# Shaping a nanobody against a fungal HPt domain

The target is a fungal HPt domain-containing protein: MTTFDQLLDMDDEDDHGFSFSIVSNYFEQAEATFKEMDTALNKGDLSELSRLGHFLKGSSAAIGLSKVKKTCERIQNIGNRQDGEERLTEAEALKRIESLLEQVKEEYAEAEAHLKSIYEEAR

The starting nanobody, numbered sequentially rather than by an antibody scheme, is: QVQLQESGGGLVQPGGSLRLSCAASGDILFFIGPGWYRQAPGHQRELVAVKDYSGATNYTESVKGRFTISRDNARKMVYLQMNSLKPEDTAVYYCNARILLLIDGTLRKEDYWGQGTQVTVSS

Backbone model:
């Protein structure tokens, strides 16, 4: 059973109100988090970028968004100046996070459209 | 392991304000039903404020218009803004929440209580 299927199973039989409220809260949090990431990136605040990446990684996992989760995990790790086994300078980390932030926004937009179509189809 | 920790209590004069915070530690994903409860010496614990998963709030009658519950999932925080405090508000305040977790690929709902924070309103 996928993680998203588990979320749907928490709904009452004919009412997706619970799962939809969780998904809707996720959309609001993700969009706010991207804005906070933009601000942190402009300030060069790697610690904040790592914190925000960690947060969005967890919430994306709960919704079952594997691509968004994986990209957020890289942002989290690069915010700690680690990319795999590579240790990064601050400048290298910020440059990679700038690219990853653009990537994760695209992955998020695709996921958002897909999730919205699921709830429209089910109703 | 998830834990809830309250802060922001203290001694305040009647008419004053305090903001209580409840920090969740661990890999929490979403607050489903955060609430604040209080217990005065010699009394049972009573509901103060609760916010359901849809965002609707309910307050005990004696605090309506003076207290406001809010949450910040990105920071894993629940708040209680307490204005126009009265001596009758003196109590230990507890945070309670049902939390959505992802453990080894399984979504779970679990209830947690904090340790409490003392609020004392006296002239």
């Amino acid at each position: 059973m996928t993680t998203f299927d588990q979320l749907l199973d928490m709904d009452d039989e004919d009412d997706h109100g619970f799962s939809f409220s969780i998904v809707s809260n996720y959309f609001e949090q993700a969009e706010a988090t991207f804005k906070e990431m933009d601000t942190a990136l402009n300030k060069g605040d790697l610690s904040e970028l790592s914190r925000l990446g960690h947060f969005l990684k967890g919430s994306s996992a709960a919704i079952g968004l594997s691509k968004v989760k994986k990209t957020c995990e890289r942002i989290q790790n690069i915010g700690n100046r680690q990319d795999g086994e590579e240790r990064l300078t601050e400048a290298e980390a910020l440059k990679r996070i700038e690219s990853l932030l653009e990537q994760v926004k695209e992955e998020y937009a695709e996921a958002e459209a897909h999730l919205k179509s699921i709830y429209e189809e089910a109703r | 392991q998830v834990q809830l920790q309250e802060s922001g209590g203290g001694l305040v004069q009647p008419g004053g304000s305090l903001r209580l915070s409840c920090a969740a530690s661990g890999d929490i994903l979403f607050f489903i039903g955060p609430g604040w409860y209080r217990q005065a010496p010699g009394h049972q614990r009573e509901l103060v404020a609760v916010k359901d998963y849809s965002g609707a709030t309910n307050y005990t009658e004696s605090v309506k218009g003076r207290f406001t519950i809010s949450r910040d999932n990105a920071r894993k925080m629940v708040y209680l803004q307490m204005n126009s405090l009265k001596p009758e508000d003196t109590a230990v305040y507890y945070c309670n929440a049902r939390i959505l977790l992802l453990i080894d690929g399984t979504l779970r709902k679990e209830d947690y209580w904090g340790q409490g924070t003392q609020v004392t309103v006296s002239s």

All structures and outcomes here are computed predictions, and none has been confirmed by experiment.

## CDR1 and the CDR3 segment facing target Q6

The first mutant, I28W/E110D, is classed as affinity-enhancing in the prediction and becomes the template. Neither position holds a steady target contact before or after, so the effect is probably indirect. Binder F30 gains packing on target N25, binder N73 hydrogen-bonds to target E28, and binder K76 replaces A74 against target F55.

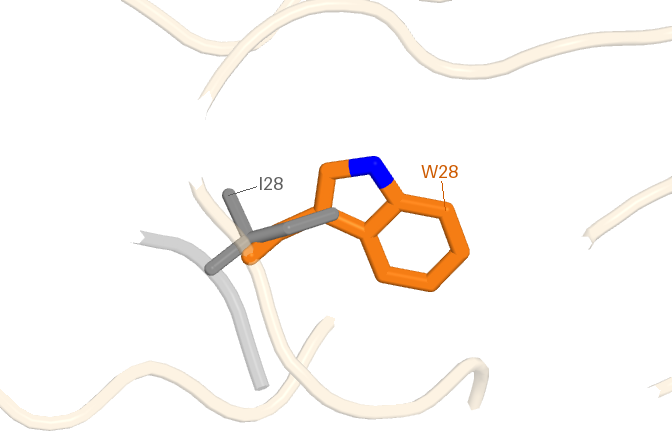
I28W, with no target residue near enough to draw; close-ups show the old side chain in gray, the new in orange and target residues in blue. In every panel, a dashed line is a polar contact in that particular model; the text goes by what most predictions agree on, which may be fewer bonds.

The takeaway for G105R/L107Y is that predicted binding deteriorates sharply. In the template, binder L107 nestles among target T3, Q6, L7, M10 and A62, and both edited positions make backbone hydrogen bonds to that Q6. The mutant cannot be placed reliably; tyrosine may be too bulky for this largely nonpolar pocket.

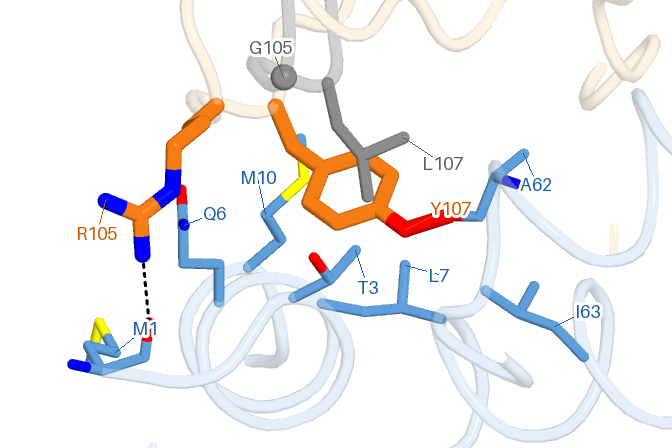
G105R/L107Y beside target T3, Q6, L7, M10 and A62.

The predicted affinity of L107N/R108W, set against the template, comes out far behind. Binder N107 keeps the bond to target Q6 and adds one to the backbone of target A62, but its packing shrinks to L7 and M10. Binder position 108 only grazes M10 either way. A polar bond seems a poor substitute for leucine's hydrophobic fit.

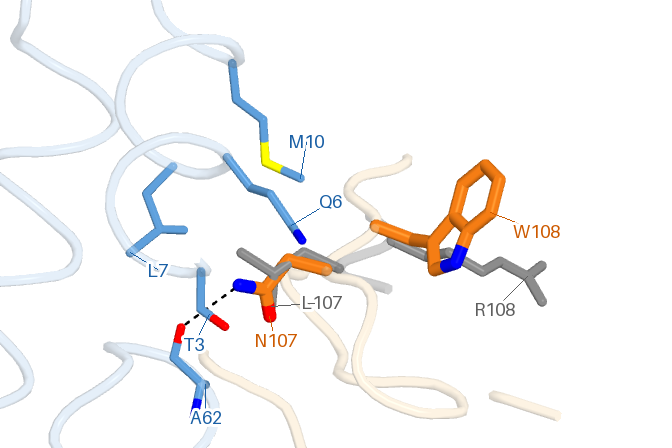
L107N/R108W with target T3, Q6, L7, M10 and A62.

If F31L/G105R is applied, binding is expected to stay flat, so the template stands. Binder position 31 still just brushes target N25, and R105 keeps the backbone bond to target Q6. This tolerance points to L107Y as the likely trouble in G105R/L107Y.

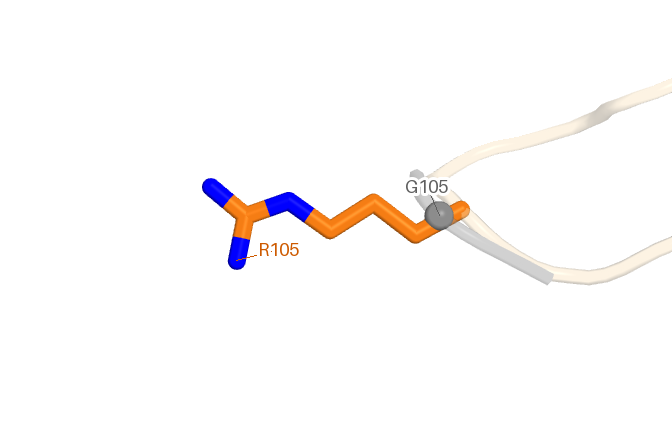
G105R, with no target residue close enough to show.

## Around target M10 and F18

With N58D/K109V in place, modelled binding is about the same as the template's, and the edits are not kept. Binder position 58 has no stable contact. V109 packs against target M10 where lysine only skimmed M10 and F18, with no evident benefit.

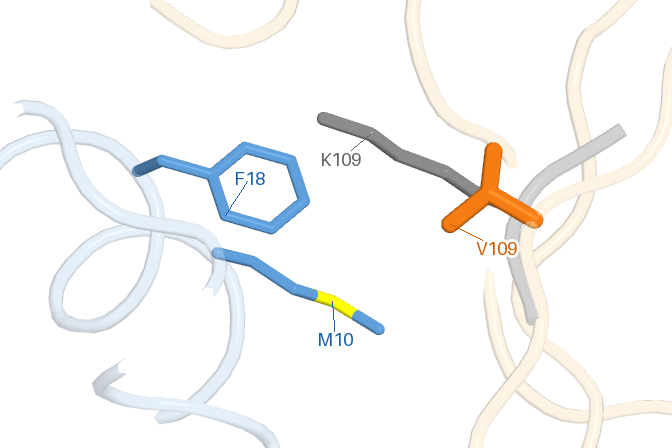
K109V next to target M10 and F18.

Mutant Y53Q/L100W is predicted to be strongly affinity-reducing. In the template, binder Y53 lies on target G17, F18 and S21, while binder L100 meets target M10 and I22. No dependable pose emerges, so the cause could be the lost ring, crowding by tryptophan, or both.

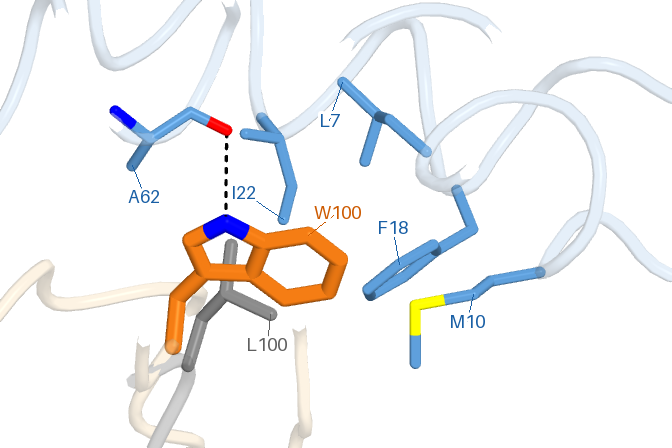
L100W among target L7, M10, F18, I22 and A62.

For R98K/D111E, the upshot is that predicted binding holds steady, and the template is unchanged. Both edits conserve charge at positions without lasting target contacts, although binder F30 loses its packing on target S59.

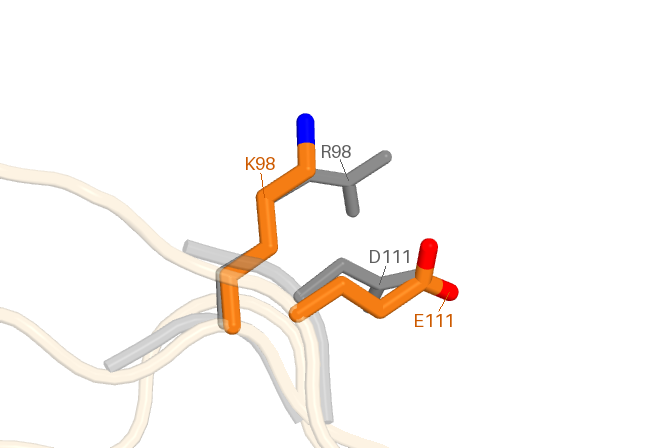
R98K/D111E, with no target residue within drawing range.

The computed affinity of Y53F/L107Y falls far behind the template's, and the complex has no trustworthy pose. The edits remove a hydroxyl from the ring lying on target F18 and again put tyrosine in the pocket by target L7 and M10. The latter is already suspect, but their shares cannot be separated.

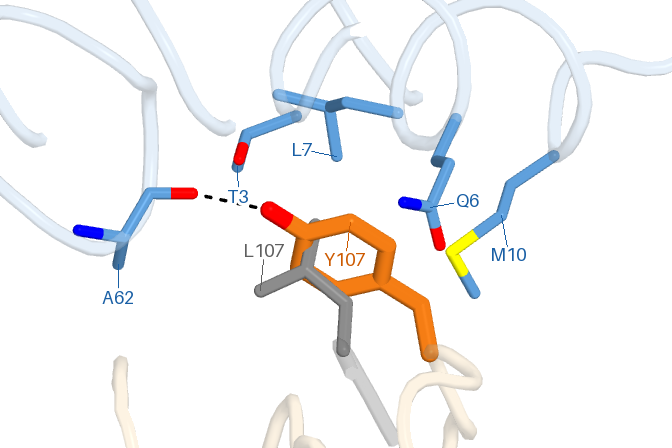
L107Y against target T3, Q6, L7, M10 and A62.

## CDR1 and CDR3 around target A62

If the binder takes D27K/L107A, predicted binding goes down steeply, again without a reliable pose. Binder D27 has only a glancing contact with target H54, whereas L107 spans the pocket from target T3 to A62. Alanine would probably leave that space underfilled.

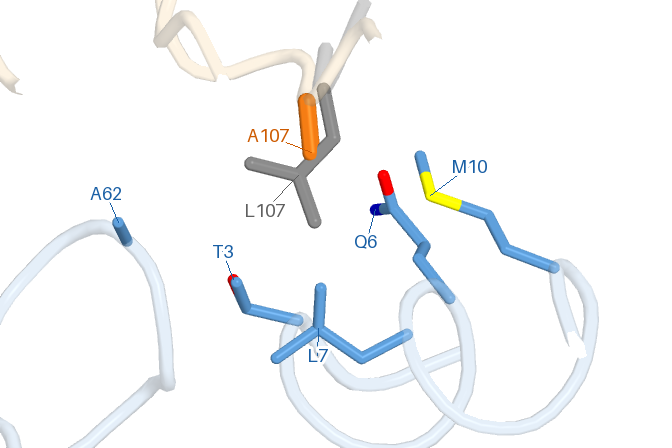
L107A with target T3, Q6, L7, M10 and A62.

With L29Y/L100V, predicted binding is about level with the template, which stays. Binder Y29 adds target S59 to leucine's contacts with G58 and A62, while the shorter V100 keeps target I22 but loses M10. The changes may offset each other, or both may be minor.

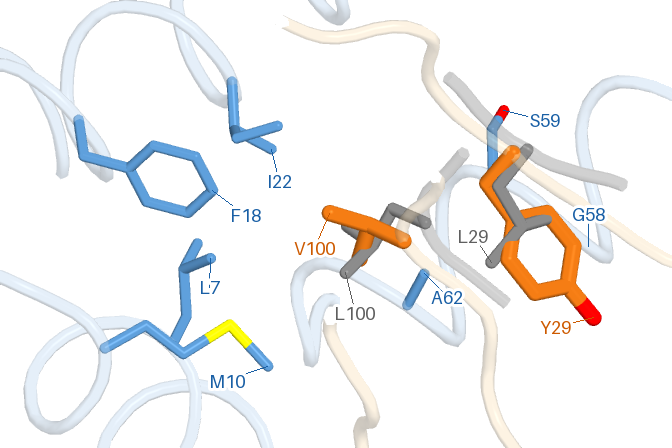
L29Y/L100V near target M10, I22, G58, S59 and A62.

L107R/R108M classifies as strongly affinity-reducing in the prediction. The mutant cannot be positioned with confidence, but binder R108 had hardly engaged target M10. The likelier cause is a long, charged side chain where leucine lay against target L7, M10 and A62.

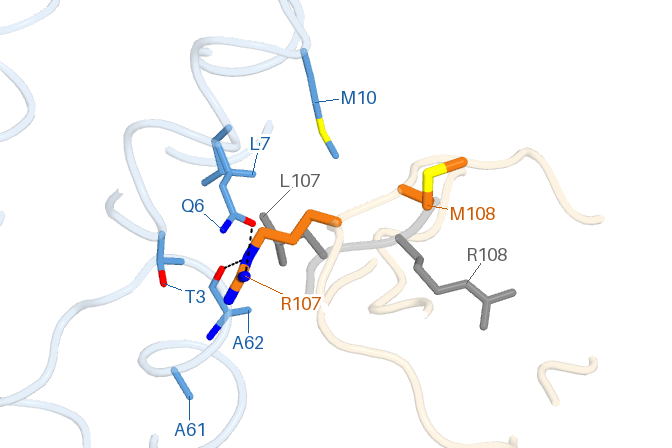
L107R/R108M beside target T3, Q6, L7, M10, A61 and A62.

The takeaway for L29A/G105D is that predicted binding improves, and this becomes the template. Binder A29 trades leucine's packing on target G58 and A62 for light contact with Q29, G58, S59 and A62. Binder D105 keeps the backbone bond to target Q6, and binder Y53 loses target S21. These contacts do not explain the gain.

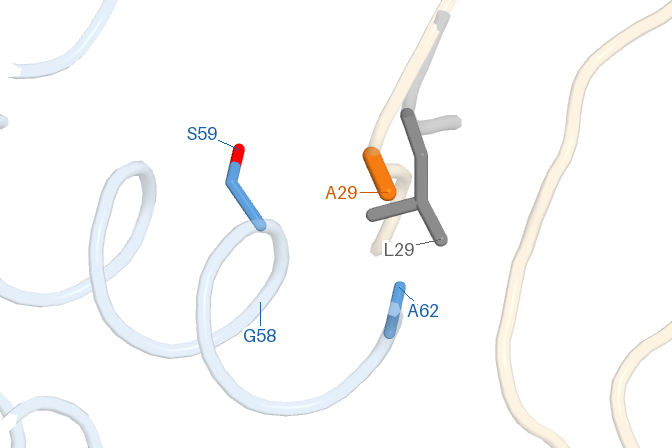
L29A facing target G58, S59 and A62.

## The CDR3 turn and the CDR2 contact

Set against the new template, the modelled affinity of D105G/T106R comes out even, and the pair is not kept. The backbone bond to target Q6 survives, and binder position 106 only brushes Q6 as either residue. Restoring glycine without a net cost hints that L29A drove the preceding gain, unless R106 is compensating.

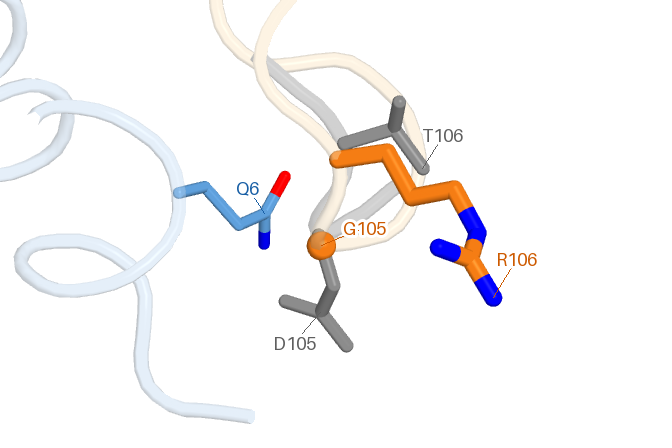
D105G/T106R alongside target Q6.

If Y53F/L100V is applied, binding is expected to go down. Binder F53 stays on target F18 but exchanges G17 for S21, and binder V100 loses target M10 and scarcely reaches I22. Binder F30 and N73 also lose contacts with target N25. L100V was tolerated in another pairing, so suspicion leans toward Y53F.

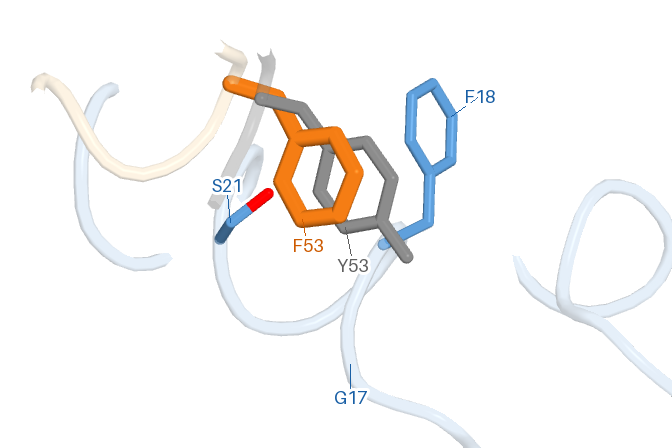
Y53F over target G17, F18 and S21.

With L101R/T106R in place, predicted binding is stronger than the template's, and both edits are carried forward. Binder position 101 makes no steady contact, and 106 still only skims target Q6. Elsewhere, binder F30 gains target A62 and binder Y53 regains target S21, suggesting a subtle reseating of the loops.

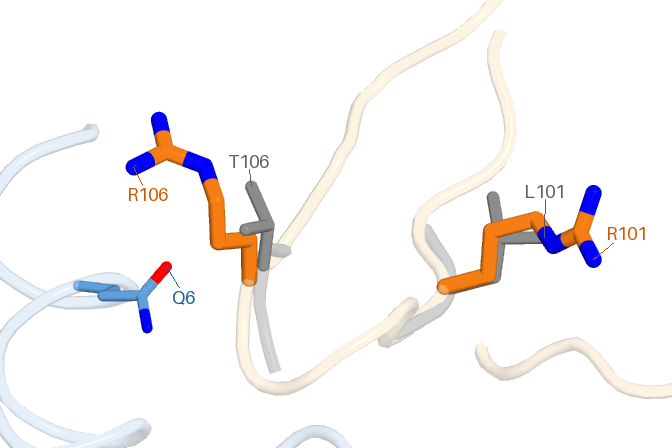
L101R/T106R with target Q6.

Mutant A29P/Y53F is computed to be strongly affinity-reducing. Binder P29 adds target G58 to alanine's contact with S59. Binder F53 gains a backbone hydrogen bond to target S21 but leaves F18, and binder N73 lets go of target N25. Proline may distort CDR1, or phenylalanine may sit less well than tyrosine.

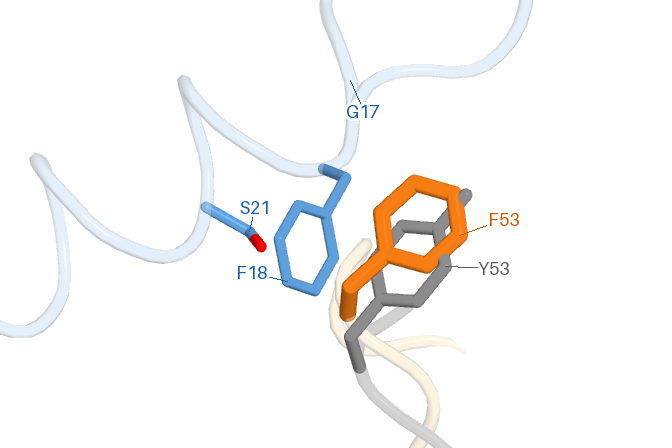
Y53F beside target G17, F18 and S21.

## The bases of the loops

For L100Y/K109Y, the upshot is that predicted binding deteriorates badly. Both tyrosines pack against target M10, but binder position 100 loses target I22 and binder F30 loses target A62. As with tryptophan, a large ring at 100 may be hard to accommodate, though Y109 could contribute.

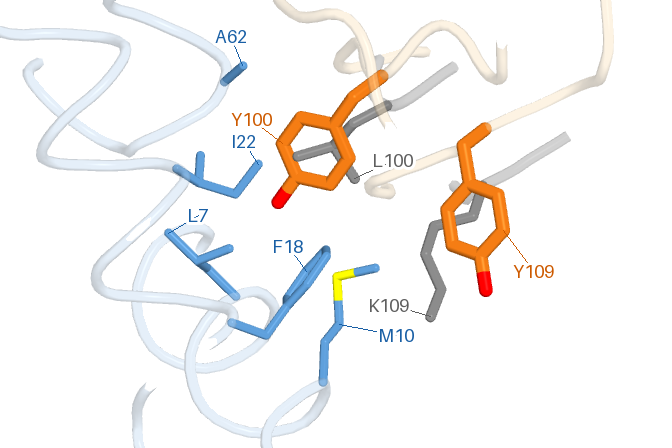
L100Y/K109Y among target L7, M10, F18, I22 and A62.

The predicted affinity of P34S/I99V comes out even with the template, which is retained. Neither position steadily touches the target. Binder K109 gains target F18, while contacts with target G17 and N25 are lost at no apparent net cost.

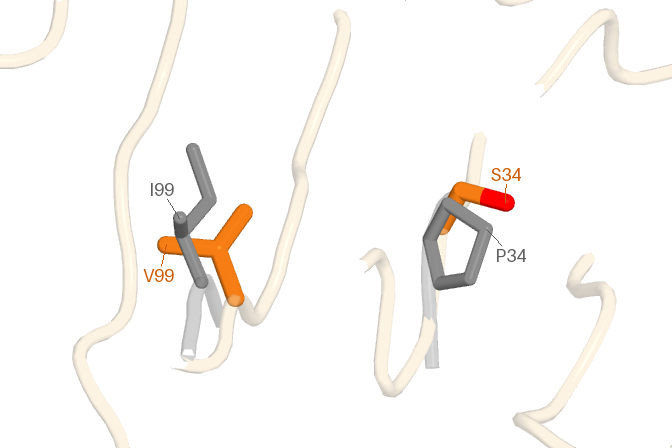
P34S/I99V, with no target residue near enough to appear.

## The interface as a whole

The best design carries I28W/L29A/L101R/G105D/T106R/E110D. It is predicted to bind far better than the start, with moderate confidence in the modelled interface.

Its sequence is: QVQLQESGGGLVQPGGSLRLSCAASGDWAFFIGPGWYRQAPGHQRELVAVKDYSGATNYTESVKGRFTISRDNARKMVYLQMNSLKPEDTAVYYCNARILRLIDDRLRKDDYWGQGTQVTVSS

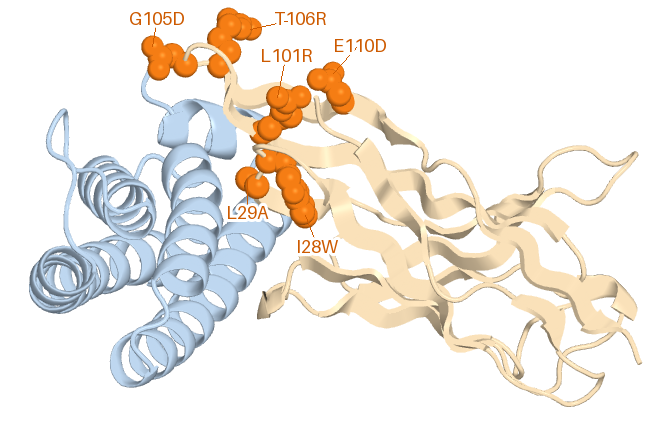
The final complex, with the target pale blue, the binder pale orange and side chains that differ from the start as orange spheres.

The predictions most clearly favor leucine at binder 107, in the pocket formed by target T3, Q6, L7, M10 and A62. Every mutant with a smaller, polar, charged or aromatic residue there fares far worse, although each carries a second edit. They also favor tyrosine at binder 53, against target G17, F18 and S21, and a medium aliphatic side chain at binder 100, between target M10 and I22. Binder F30, never edited, supplies a broad aromatic contact that includes target I22, Y26, S59 and I63, with framework N73 and K76 extending the interface.

There is more freedom at binder 105, which bonds through its backbone, and alanine suffices at 29. The predicted gains come from paired edits around the core contacts, with no single edit isolated. The predictions thus favor preserving that core and varying its rim, while avoiding replacements at binder 107 or 53, large rings at 100 and possibly proline at 29.